Scientist: The target is a bacterial PIN domain-containing protein: MNHTPYPVVLDACVLYPSFLRDLLIRLGLTGLYQPKWSAIIENEWQRHLLANRTDLTEDQIQRTAMLMNKAVPDAMVTGFEPLIDSIDLPDVDDRHVAAAAVRSNAEIIVTFNLKDFLAPALDAFGIEALHPDDFG

The starting nanobody is: QVQLQESGGGLVQPGGSLRLSCAASGDVSSLVIEGWYRQSPGKQRELVATISSSGITYHVYSVKGRFTISRENAKNAWYLQMNSLKPEDTGVYYCHAFSGRMRESWGQGTQVTVSS

Colleague: All structures and binding outcomes here are predictions from modelled interfaces, not measurements.

Scientist: Numbering sequentially along each chain, the first candidate is S54R, in the binder's CDR2. What happens?

Colleague: It is expected to bind about as well as the starting design, which remains our template, the best design so far. The serine has no lasting contact with the target. Arginine reaches a backbone hydrogen bond with target D133, but that apparently adds little.

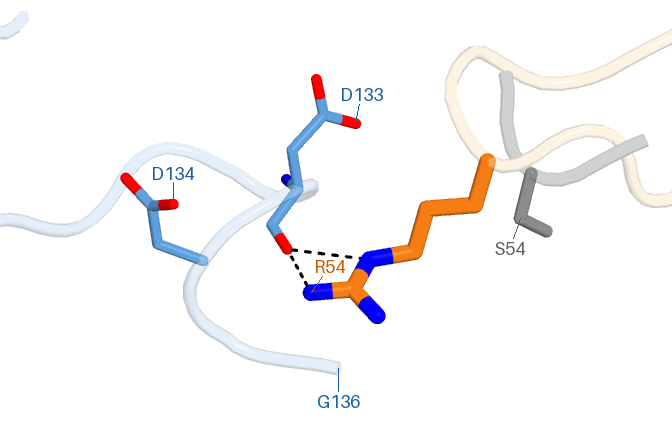
S54R near target D133, D134 and G136, with the old side chain gray, the new one orange and target residues blue. Only one of the repeated predictions is pictured each time, with dashes for its possible hydrogen bonds; the text follows the consensus of the predictions, so the two can differ.

Scientist: What about V32M in CDR1, with F98L and M102S in CDR3?

Colleague: That is expected to be a weaker binder, and it cannot be placed reliably on the target. In the template, V32 touches target F19 and F112, and F98 rests against Y16, P17 and F19. M102 nestles among target A12, C13, Y16, E44, W45 and H48. Serine would fill little of that space, but any of these mutations could be responsible.

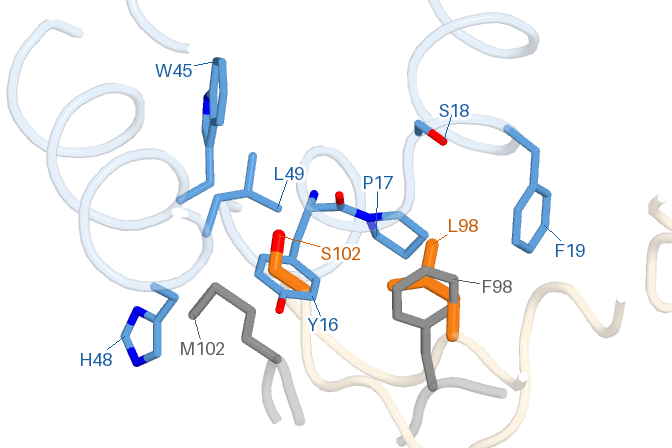
M102S and F98L laid onto the template's pose, with target Y16, P17, F19, W45 and H48.

Scientist: And S54R together with F98Y and R101K?

Colleague: A stronger binder is expected, and this becomes the template. R54 again bonds to the backbone of target D133, and tyrosine keeps the phenylalanine's contacts with target Y16, P17 and F19. Lysine preserves the salt bridge to target D116 but gives up the arginine's packing against N113. S54R alone changes little, so the CDR3 mutations or the combination presumably matter, though the contacts don't show how.

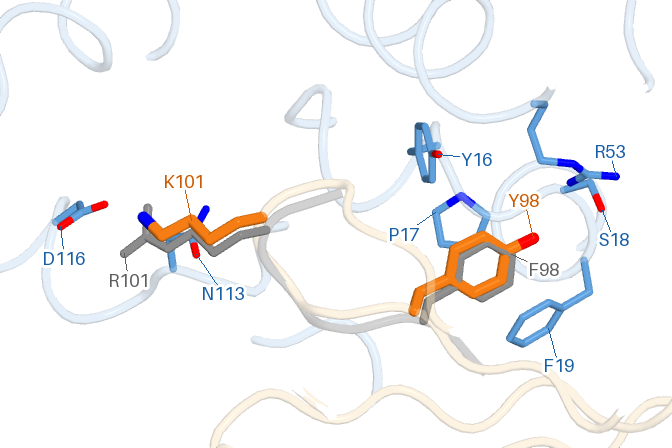
F98Y and R101K, with target Y16, P17, F19, N113 and D116.

Scientist: How does E104V in CDR3 fare?

Colleague: It is expected to be a weaker binder. The glutamate lies against target Y16 and R53, with a hydrogen bond to the former and a salt bridge to the latter. Valine can form neither and touches target N52 instead. The pose shifts, bringing binder Y37 to target R53 and the backbone of binder R45 to target T54. Binder M102 loses target A12, W45 and its backbone bond to N52, so the glutamate may help keep the loop seated.

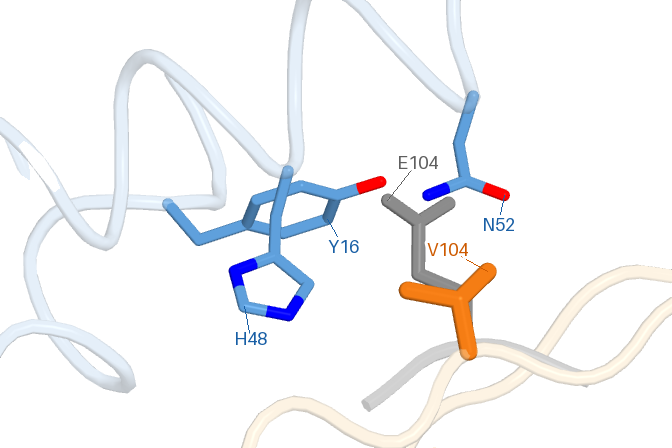
E104V with the old binder laid onto the new pose, beside target Y16, H48 and N52.

Scientist: What does V28T in CDR1 do?

Colleague: Predicted binding is essentially unchanged, so the template stays. The side chains are similar in shape, and neither makes steady contact with the target.

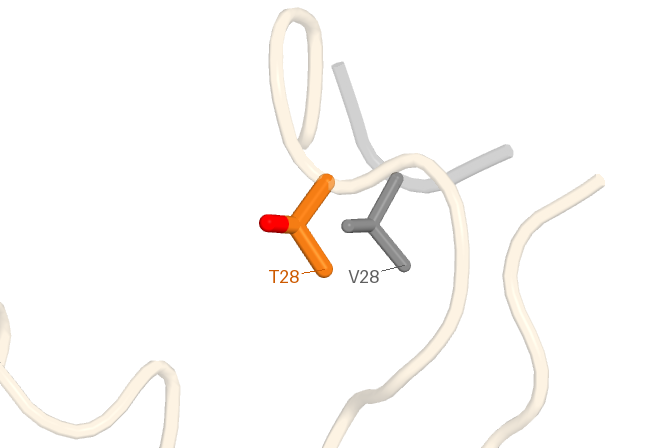
V28T, with no target residue close enough to draw.

Scientist: Back in CDR3, what about Y98I?

Colleague: This candidate is expected to be a far stronger binder and takes over as the template. Isoleucine keeps the contacts with target Y16 and P17 but leaves F19, while binder I33 now settles against target P17, F19 and F112. Removing the bulky ring may let I33 reach this hydrophobic patch. The gain comes even though binder S53 loses its hydrogen bond to target D133, and binder E104 its packing and salt bridge with target R53.

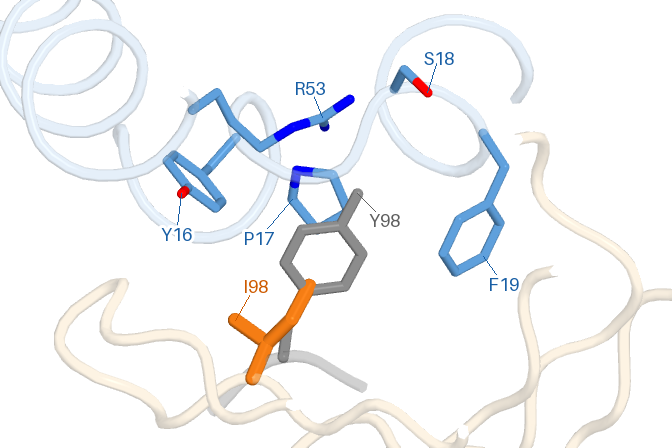
Y98I, with target Y16, P17, F19 and R53.

Scientist: And S99T, next door?

Colleague: No real change in binding is expected, and it isn't carried forward. Neither residue consistently touches the target, so the extra methyl group probably has nothing to engage.

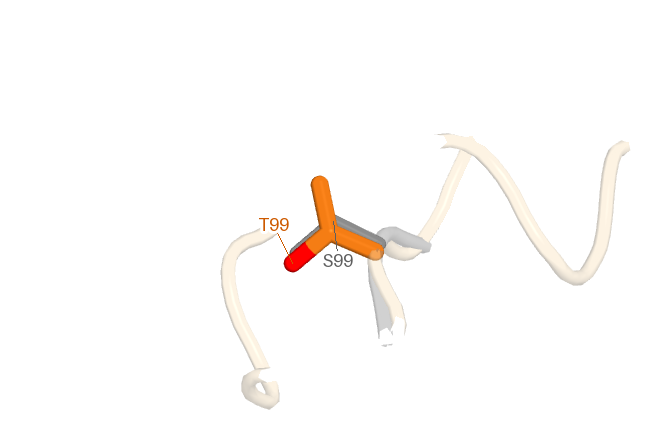
S99T, with no target residue near enough to show.

Scientist: Suppose we combine S52Y and Y58T in CDR2 with R103V in CDR3?

Colleague: The expectation is a weaker binder. Binder position 52 trades its hydrogen bond to target D133 for contact with F19 and L20. Threonine at 58 loses the tyrosine's hold on target F19, and valine at 103 loses a marginal touch on target N52. Binder I33 also comes off target F19, and I98 off P17. Disturbed hydrophobic packing is a plausible cause, but no single mutation can be blamed.

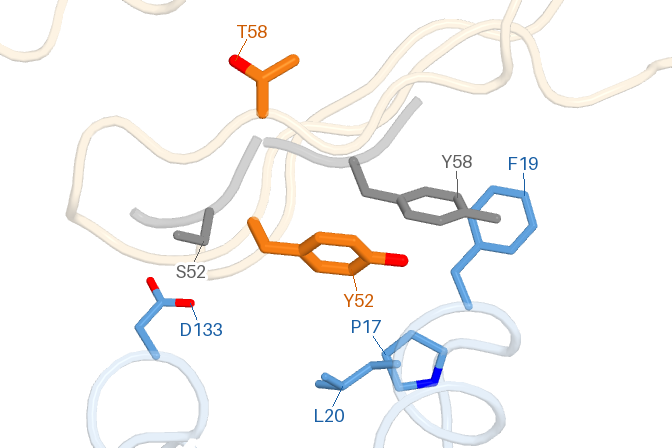
S52Y and Y58T, with target P17, F19, L20 and D133.

Scientist: What about T50Y in CDR2?

Colleague: It is expected to be a weaker binder than the template. Both threonine and tyrosine touch target F19, so the contacts don't explain the drop. The large ring may fit poorly among the binder residues already gathered there.

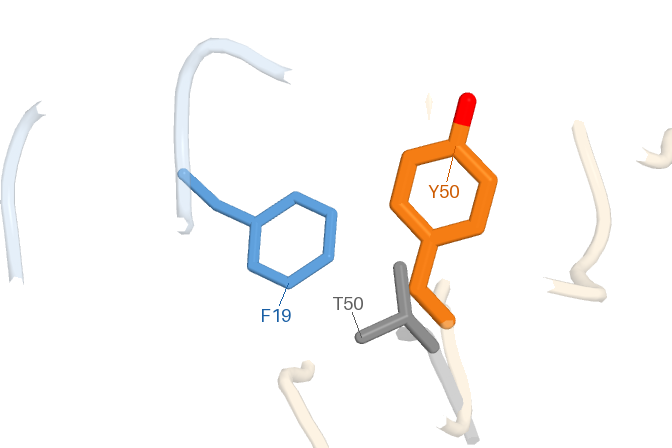
T50Y beside target F19.

Scientist: How about I56K, in the same loop?

Colleague: Here a stronger binder is expected, giving us a new template. Both side chains lie against target D133. A positive lysine probably suits that acidic neighbor better than a hydrophobic isoleucine does, although no salt bridge appears in the model.

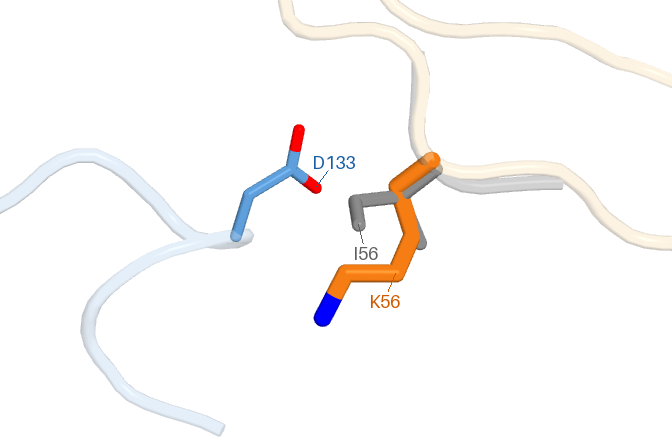
I56K beside target D133.

Scientist: And S53H, also in CDR2?

Colleague: Binding is expected to be about the same, so we keep the serine. It only grazes target H131, and histidine finds no steady partner, so there seems little to lose or gain.

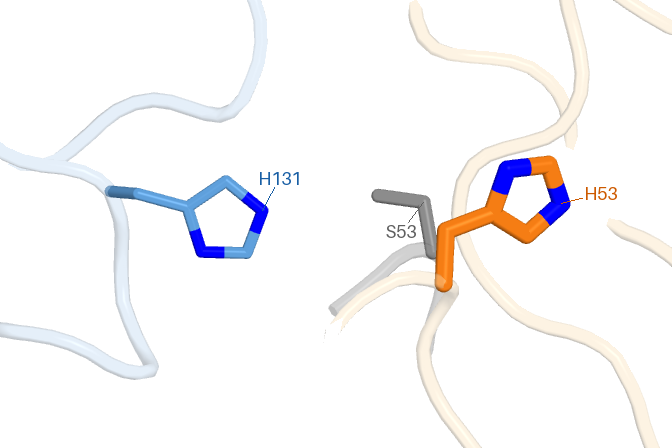
S53H near target H131.

Scientist: Returning to binder position 50, what does T50I do?

Colleague: A weaker binder is expected. Isoleucine still touches target F19, but binder framework residue L47 no longer does. New hydrogen bonds, from binder S53 to target H131 and from binder K56 to the backbone of target D133, apparently don't compensate. Tyrosine and isoleucine are both larger than threonine, which suggests limited room here.

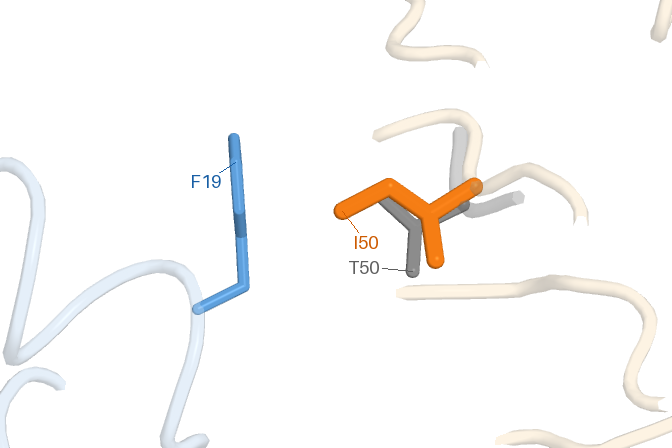
T50I beside target F19.

Scientist: What happens with S52R, M102Y and E104L together?

Colleague: That is expected to be a far weaker binder, with no trustworthy pose from which to read new contacts. The mutations remove binder S52's hydrogen bond to target D133 and binder E104's to target Y16. They also put a rigid ring where the flexible M102 fits among target A12, C13 and their neighbors. Each could hurt, and this candidate cannot separate them.

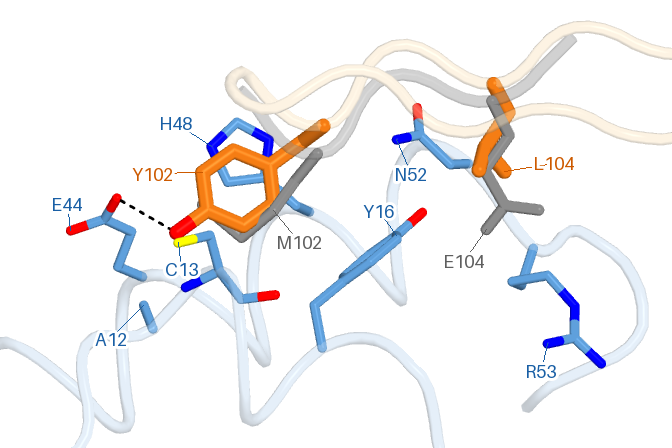
M102Y and E104L, with target A12, C13, Y16, E44, H48, N52 and R53.

Scientist: And K101P in CDR3?

Colleague: It is expected to be a much weaker binder, and its placement on the target is uncertain. Proline cannot make the lysine's salt bridge to target D116, which arginine also provides. It restricts the backbone right beside binder M102 too, so lost charge, altered loop shape or both may be responsible.

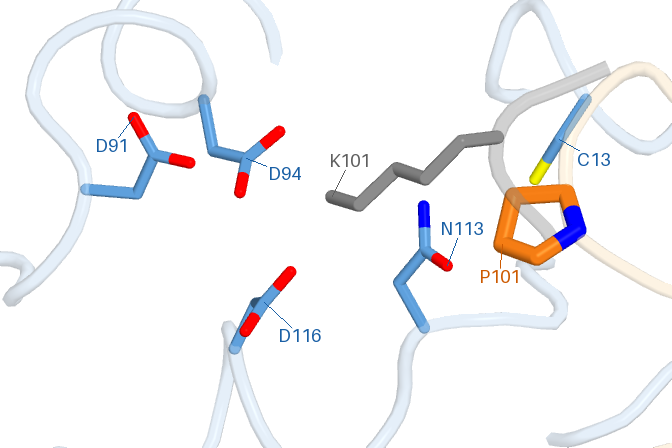
K101P, with target C13, D91, D94, N113 and D116.

Scientist: What about Y58F in CDR2?

Colleague: Expected binding is comparable to the template's, and the tyrosine stays. Either ring rests against target F19, which suggests the hydroxyl contributes little.

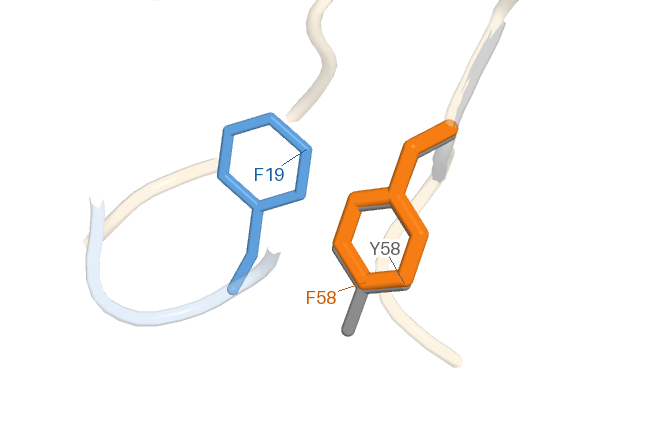
Y58F beside target F19.

Scientist: And I33N in CDR1?

Colleague: A far weaker binder is expected. Isoleucine spans target P17, F19 and F112, whereas asparagine keeps only F19. A polar amide is probably a poor match for this nonpolar surface, and binder E104 regaining contact with target R53 doesn't make up for it.

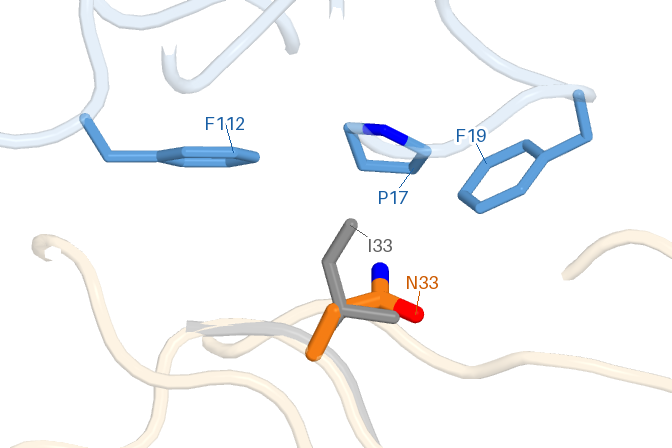
I33N, with target P17, F19 and F112.

Scientist: Which design comes out best overall?

Colleague: The template carrying S54R, I56K, F98I and R101K, with position 98 reached by way of tyrosine. It is expected to be a far stronger binder than the starting design, and its interface is modelled with confidence. Its sequence is: QVQLQESGGGLVQPGGSLRLSCAASGDVSSLVIEGWYRQSPGKQRELVATISSRGKTYHVYSVKGRFTISRENAKNAWYLQMNSLKPEDTGVYYCHAISGKMRESWGQGTQVTVSS

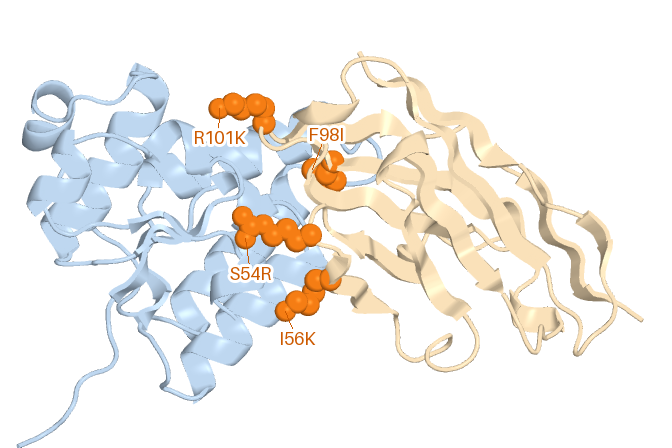
The final complex, with the target pale blue, the binder pale orange and side chains that differ from the start as orange spheres.

Scientist: So what does this target want from a binder?

Colleague: The predictions favor close hydrophobic packing over target Y16, P17, F19 and F112. Binder I33 appears central, with V32 beside it, and isoleucine is favored over an aromatic ring at 98. Around target F19, binder L47 is joined by a small threonine at 50 and either tyrosine or phenylalanine at 58.

In CDR3, the favored design seats M102 among target A12, C13, Y16, E44, W45 and H48, with backbone hydrogen bonds from M102 to target N52 and from G100 to target N113. Methionine is never varied alone, so its importance is inferred. A positive side chain at 101 pairs with target D116, and E104 hydrogen-bonds to target Y16, while its salt bridge to target R53 seems dispensable.

In CDR2, polar and positive residues suit the target's acidic end. Binder S52 hydrogen-bonds to target D133, K56 lies alongside, and R54 ends up against target H131 with a salt bridge to D134. The substitutions tried at binder positions 28, 53 and 99 make little predicted difference. The predictions argue against asparagine at 33, larger side chains at 50, proline at 101 and valine at 104.